A minibinder for a large polyvalent protein-associated domain

The surface that this binder covers is a helical stretch and the loops and strands around it, where arginines and lysines lie among polar side chains and exposed aromatic rings. It belongs to our target, a large polyvalent protein-associated domain-containing protein from the Microgenomates group.

Here is the target sequence, which may be a single domain of that protein: MAKGKRKSKFDKARDKAHRFYFNKWRGNEKTTPAFGQKIRVTRSGWNHLINPYHKRTKVEQARRFEVLPLARKLLEEAQTFQEHRKDNFGHYFAFVGYVGGRKIKVVVRSKTFHGQKFFFSVMIVL

And here is the starting minibinder, 65 residues long: SFEEEDMKDVLEEIETLLKVLKERGVPDEELEEARKKVKEYTAANDIDKLNDLKYKMKEKFGVSI

Computed backbone of the complex, before any changes:
């Protein structure tokens, strides 16, 4: 239940990530060298990140929120992806790299191999 | 607008999900109930409920995206 004027650490991290995602990143995507195209940042990617059925702890989820700006930086700088897989829903490309002193993995999705790419997820590599 | 793009994206993903569920043998009754909810939430312009429905179905039927 809502508690009035105090926000938890988790709520603060989520709100900051939400503002970054929708106000700073979405609509301001830059060309990703690996694909020669802008990777679209959409509500579908946000909804996947916050998926209400995820099994992550609040600490793990907050970490993903905190590194979200690093995901943007990785995609803007990376020259190639490191992993690729396909399933019934399309193609998934994983970028793994060190950014801001953190090793992170960013997943980008598309319907076809060469088609429009969309941000899908970010995680810290342990 | 971004709102229109957001609705379009969610609905396209739900349609893809429903097609996959049908191909995997989910009973037509389940799919029809989901489509009724999609219609209801779309008419209400309720993207949050559409997104919740999408992930609920993925969890229920073991589909990962």
């Amino acid at each position: 239940m809502a508690k009035g004027k105090r926000k938890s650490k988790f709520d603060k991290a989520r709100d900051k990530a939400h503002r970054f995602y929708f106000n700073k990143w979405r609509g301001n995507e830059k060309t990703t060298p690996a694909f020669g195209q802008k990777i679209r940042v959409t509500r579908s990617g946000w909804n996947h990140l916050i998926n209400p059925y995820h099994k992550r702890t609040k600490v793990e989820q907050a970490r993903r929120f905190e590194v979200l700006p690093l995901a943007r930086k990785l995609l803007e700088e990376a020259q190639t992806f490191q992993e690729h897989r396909k399933d019934n829903f399309g193609h998934y490309f994983a970028f793994v790299g060190y950014v801001g002193g953190r090793k992170i993995k960013v997943v980008v999705r598309s319907k076809t191999f060469h088609g429009q790419k969309f941000f899908f997820s970010v995680m810290i590599v342990l | 607008s971004f709102e229109e793009e957001d609705m379009k994206d969610v609905l396209e993903e739900i349609e893809t999900l429903l097609k996959v569920l049908k191909e995997r043998g989910v009973p037509d009754e389940e799919l029809e109930e989901a489509r009724k909810k999609v219609k209801e939430y779309t008419a209400a312009n309720d993207i949050d409920k559409l997104n919740d429905l999408k992930y609920k179905m993925k969890e229920k039927f073991g589909v990962s995206i």

The binder meets the target with its first helix, its third helix and the loop at its tail. We compare each variant with the running best, which is at first this starting design. The structures are computed, and every gain or loss in binding is a prediction that no experiment has measured.

1. We begin in the binder's third helix with E59→D. The predicted effect is large and positive. Like the glutamate, the aspartate lies against target Y53 and forms a salt bridge with target K55. What differs is further away: target R43 trades its salt bridge to binder D6 for one to binder D48. The shorter side chain may let the third helix settle differently. We carry D59 forward.

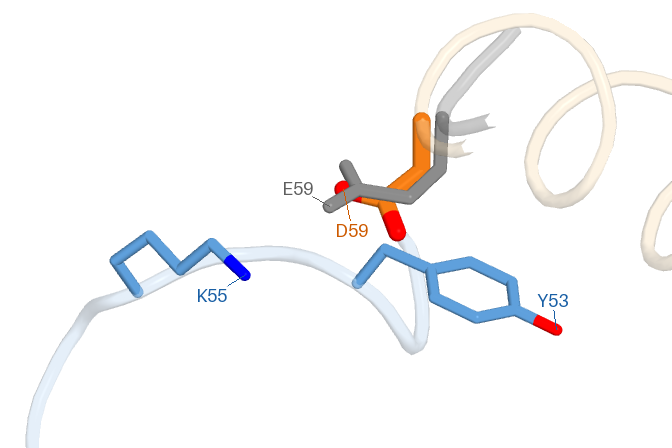
Binder E59→D beside target Y53 and K55, with the old side chain in gray, the new one in orange and target residues in blue. Each close-up shows one of several predicted models, with close polar atoms joined by dashes; the text goes by what most predictions agree on, which may be fewer bonds.

2. In the first helix, D6→Q is predicted to be strongly deleterious. The aspartate pairs with target R26 and rests against target R43. With glutamine, the binder cannot be placed reliably, so we have no new contacts to read. Plausibly, a position next to these arginines needs its negative charge.

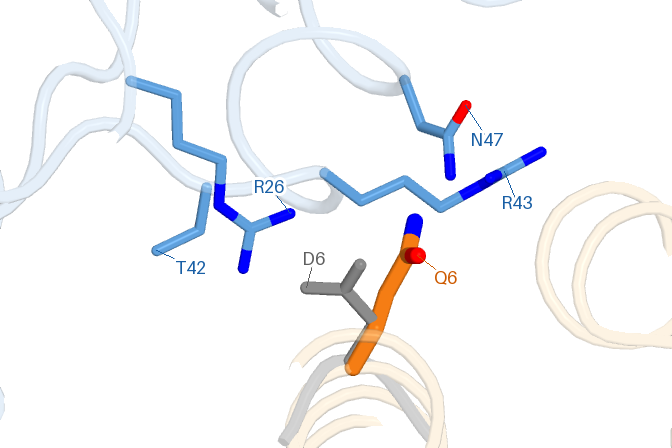
Binder D6→Q, with the variant laid onto the earlier design's pose, near target R26, T42, R43 and N47.

3. This variant combines F2→V and D9→F in the first helix with I47→Y in the third, and the predicted effect is strongly negative. Valine only grazes target R26, where phenylalanine made firm contact. Binder F9 leans on target S44, whereas D9 just reached target T42, and binder Y47 stays on target R43 while adding a hydrogen bond to target N47. Binder E12 loses its salt bridge to target K111. The losses seem to outweigh the gains, though we cannot single out one change.

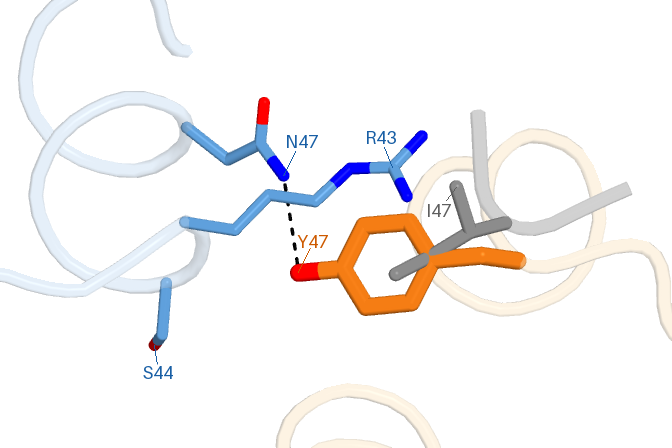
Binder I47→Y with target R43, S44 and N47.

4. Now take D48→N, in the third helix, which has a large negative predicted effect. The aspartate forms a salt bridge with target R43, while the asparagine finds no lasting partner. Since the two are nearly the same size, the charge is probably what counts.

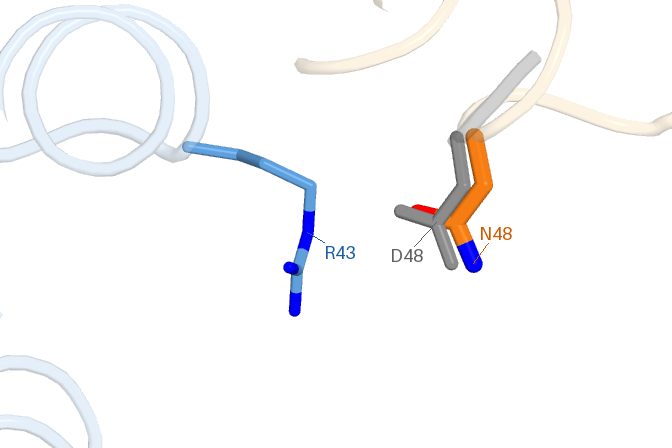
Binder D48→N next to target R43.

5. Here I47→W and Y55→F in the third helix come with I65→M in the tail. Together they are predicted to be highly deleterious. Tryptophan keeps the contact with target R43 and extends to N47. Without its hydroxyl, the ring at binder position 55 still meets target N47, N51 and Y53 but leaves H48, and the tail residue moves from target F120 to F89. Added bulk or the missing hydroxyl could be responsible, but the variant does not separate the changes.

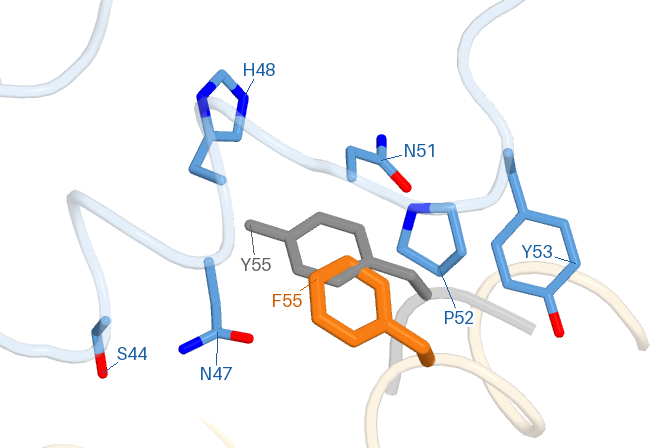
Binder Y55→F among target N47, H48, N51 and Y53.

6. At the start of the first helix we have F2→W, and the predicted effect is sharply negative. Tryptophan lies on target R26, as phenylalanine does, and also reaches target G27. The contacts do not explain the result; covering more surface is no guarantee of a better prediction.

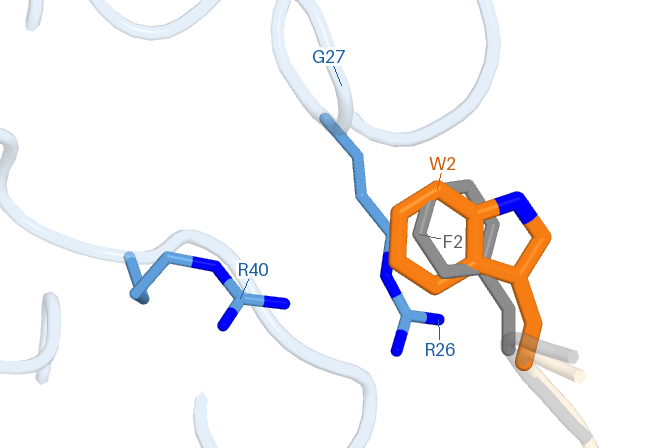
Binder F2→W near target R26, G27 and R40.

7. Exchanging one isomer for another in the third helix, I47→L, is predicted to be deleterious. Both side chains touch target R43, but with leucine that arginine's salt bridge returns from binder D48 to binder D6. This reverses the switch in the first variant, and suggests that the shape of binder residue 47 helps decide which acid the arginine pairs with.

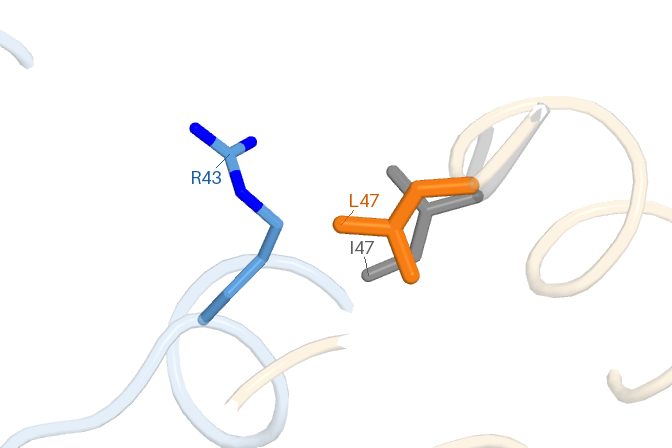
Binder I47→L beside target R43.

8. Next come V20→I in the first helix, K56→L in the third and I65→L in the tail, with a strongly negative predicted effect. Binder position 20 stays against target N88 and F89, and position 56 against target Y53. At the tail, isoleucine's contact with target F120 gives way to glancing touches on H48, Y92 and F120. A looser tail may contribute, as may the loss of the lysine's charge.

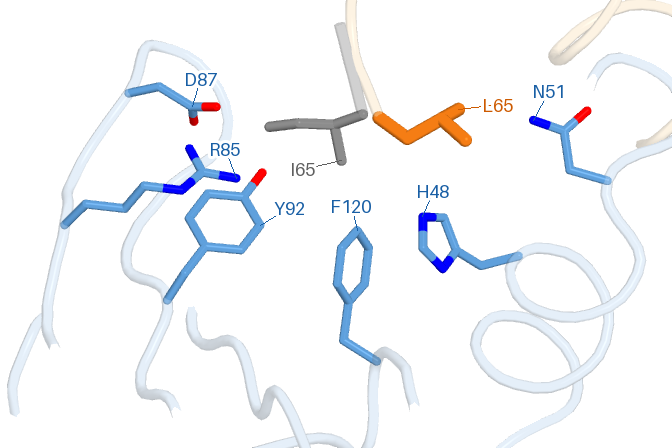
Binder I65→L with target residues including H48, Y92 and F120.

9. Within the first helix, E5→Q, D6→T and E13→I are jointly predicted to be very deleterious. The original acids engage target R40, R26 and S44, respectively. Without them the binder adopts another pose, in which its T6 sits against target R85 and Y92, its Q5 skims Y92, and its I13 has no stable partner. These acids, as a group, probably help to orient the helix.

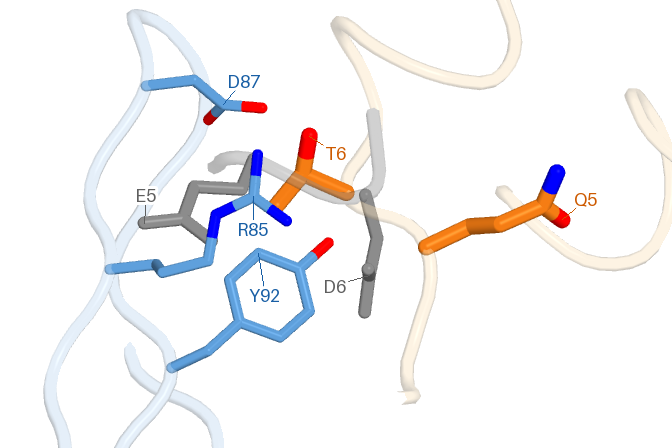
Binder D6→T and E5→Q, with the old binder laid onto the new pose, near target R85, D87 and Y92.

10. What about E5→Q alone? It is predicted to be neutral. The salt bridge to target R40 disappears, and the glutamine puts nothing steady in its place. That bridge therefore looks dispensable, which points to the other changes, or to their combination with this one, in the previous variant.

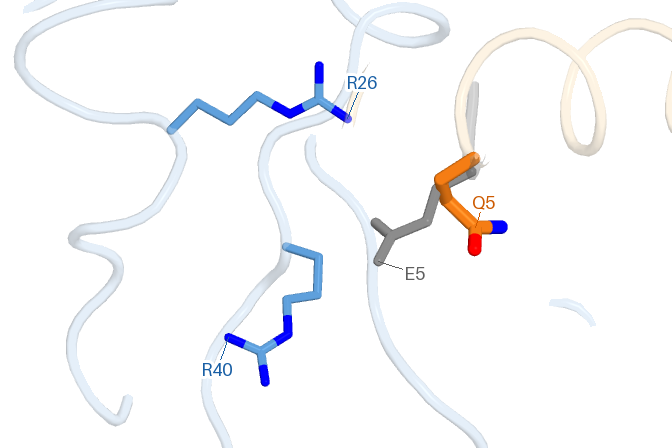
Binder E5→Q with target R26 and R40.

11. We turn to D9→N in the first helix, with D52→N and D59→E in the third. The predicted effect is negative, and large. Binder positions 9 and 52 make only faint contact before and after, around target T42 and P52 respectively, and position 59 keeps target Y53 and K55. Elsewhere, hydrogen bonds from binder E13 to target S44 and from binder N51 to target N47 are lost, while binder D6 gains one to the backbone of target R43. Target F89 exchanges binder V20 for I65. Undoing the first variant's change likely explains some of the cost.

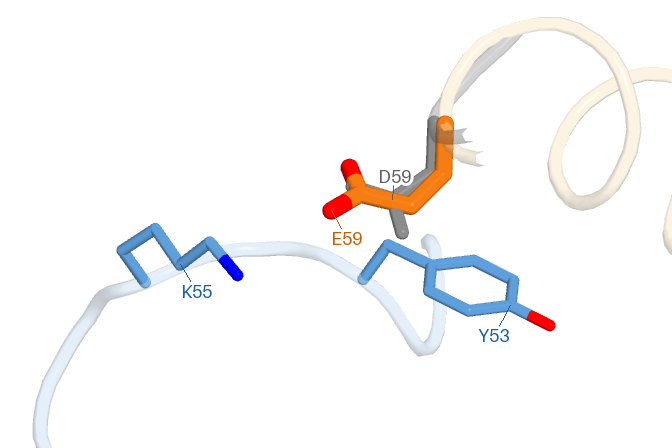
Binder D59→E beside target Y53 and K55.

12. Staying in the third helix, D59→L is predicted to be strongly deleterious. The aspartate touches target Y53 and pairs with target K55, whereas the leucine variant yields no trustworthy pose. Since aspartate also outperforms glutamate, this position appears to prefer a side chain that is both short and acidic.

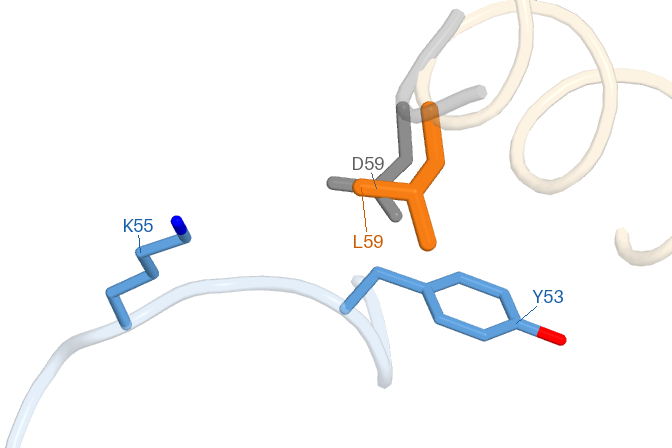
Binder D59→L beside target Y53 and K55.

13. For N51→H, also in the binder's third helix, the predicted effect is positive. The asparagine touches target N47 and hydrogen bonds to it. Histidine gives up that bond but lies across both S44 and N47 of the target. Meanwhile, new hydrogen bonds join binder D48 to target N47 and binder D6 to the backbone of target R43. The flat, polar ring may seat its neighbours better against the target helix. H51 joins D59 in the running best.

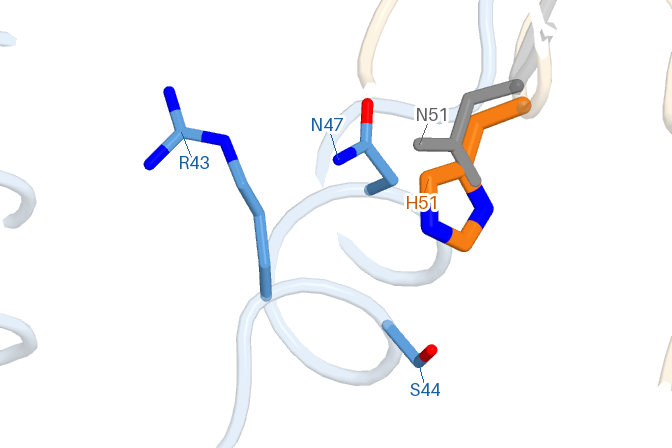
Binder N51→H with target R43, S44 and N47.

14. Now D9→Q and E12→D in the first helix accompany I65→M in the tail, and the combination is predicted to be beneficial. Where binder D9 hardly reached target T42 and S44, the longer glutamine hydrogen bonds to T42 and fits against T42, S44 and F118. Binder D12 preserves the salt bridge to target K111. The tail residue leaves target F89, Y92 and F120 for Y53, and binder V20 picks up target N88. Glutamine's reach is an appealing explanation, but no variant isolates it. All three changes are carried forward.

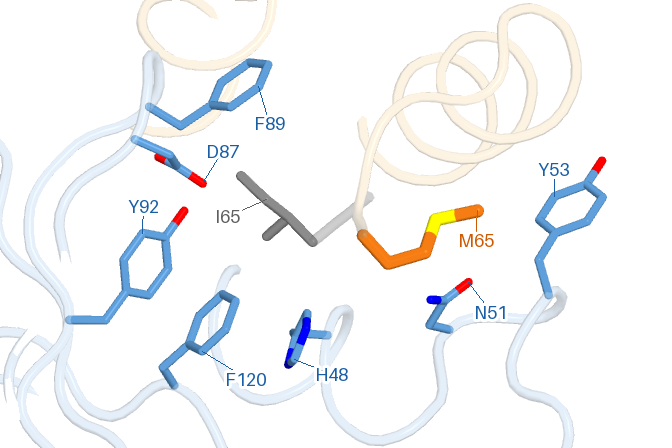
Binder I65→M with target residues including Y53, F89, Y92 and F120.

15. Back in the third helix, I47→V leaves predicted binding essentially unchanged. Valine contacts target R43 as isoleucine does, and binder F2 gains a contact with target G27. Both valine and isoleucine branch at the beta carbon, unlike leucine, tyrosine and tryptophan, so that shape may be what suits this spot. The running best keeps I47.

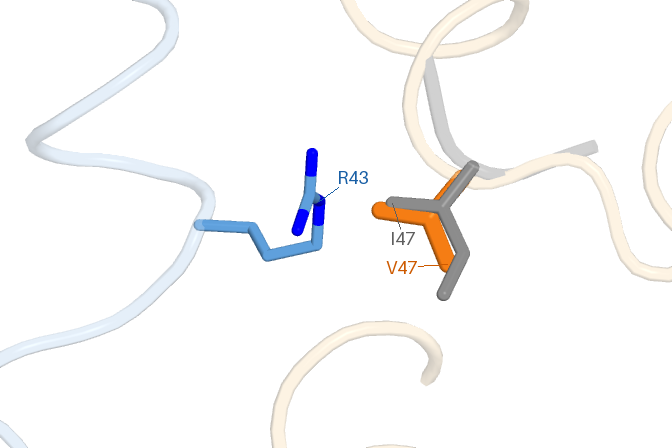
Binder I47→V beside target R43.

16. Consider Y55→Q and K58→V in the third helix, with V63→L in the tail. Their predicted effect is negative. Tyrosine spans target N47, H48, N51 and Y53, while glutamine only hydrogen bonds to target N51 and touches Y53. Target F89 loses binder position 58 and is merely brushed by L63. Among other shifts, target N47 trades its hydrogen bond from binder D48 to H51, and binder K56 leaves target Y53. Thinner coverage of the target's helix and aromatic rings is a reasonable explanation.

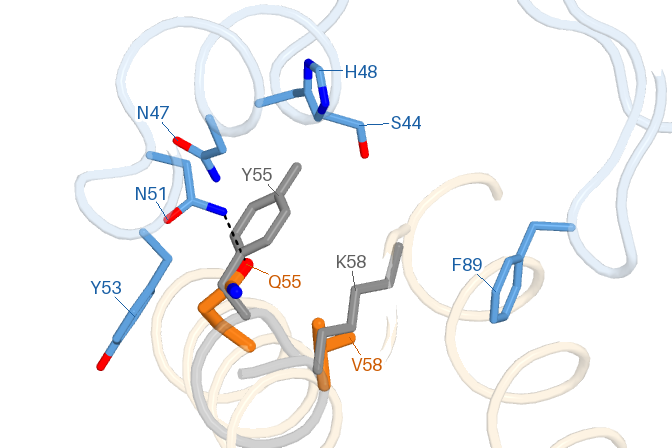
Binder Y55→Q and K58→V with target N47, H48, N51, Y53 and F89.

17. On its own, the third-helix change K58→M is predicted to be neutral. The lysine lies against target F89, and the methionine makes no persistent contact. Binder M65 moves from target Y53 to F89 and F120 and gains a backbone hydrogen bond to target R85, while binder Q9 and V20 lose their close fit to target T42 and F89, respectively. Either the lysine's contact matters little or the tail compensates. We keep K58.

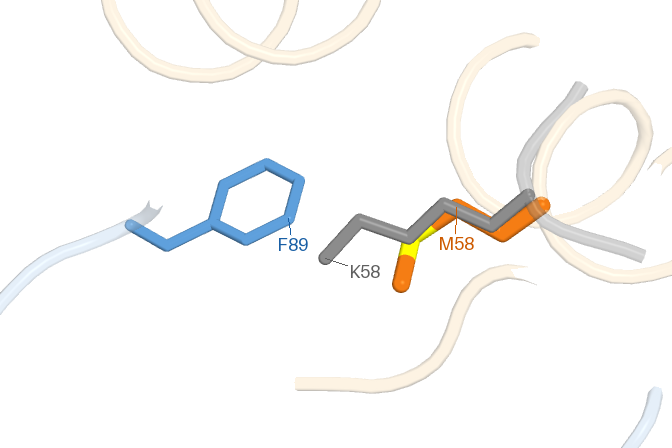
Binder K58→M next to target F89.

The best design overall is variant 14, which carries D9→Q, E12→D, N51→H, E59→D and I65→M. Relative to the start, the predicted effect is large and positive, and the interface is modelled with confidence.

Here is its sequence: SFEEEDMKQVLDEIETLLKVLKERGVPDEELEEARKKVKEYTAANDIDKLHDLKYKMKDKFGVSM

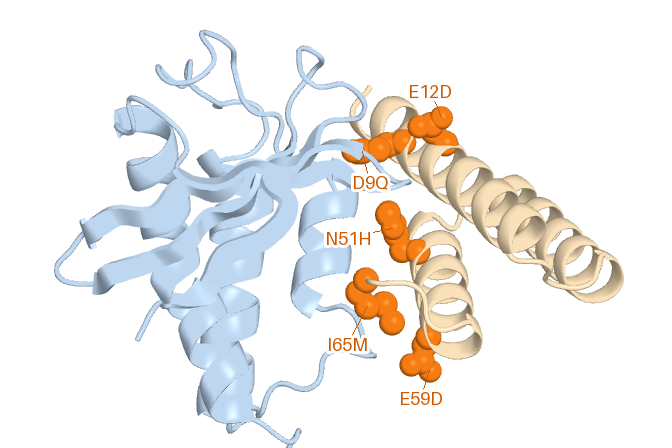
The whole final complex, with the target in pale blue, the binder in pale orange and the side chains that differ from the start as orange spheres.

So what does this target want from a binder? The predictions favor aspartate at binder positions 6 and 48, facing target R26 and R43, with a compact, beta-branched side chain at binder position 47. They also favor aspartate at binder position 59, beside target Y53, although its salt bridge to target K55 is absent from the final model. Against the target helix they favor histidine at binder position 51 and, on the weaker evidence of combined changes, glutamine at 9 and tyrosine at 55. Target F89 stays covered by binder T16, L17, V20, K58 and V63, and target K111 is met by an acid at binder position 12.

The predictions disfavor removing the charge at binder positions 6, 48 or 59, placing leucine at 47, and enlarging F2 to tryptophan. Aromatic residues at 47 also fare poorly, though they appear only alongside other changes. There is more freedom at binder positions 5 and 58, where glutamine and methionine, respectively, leave predicted binding about the same.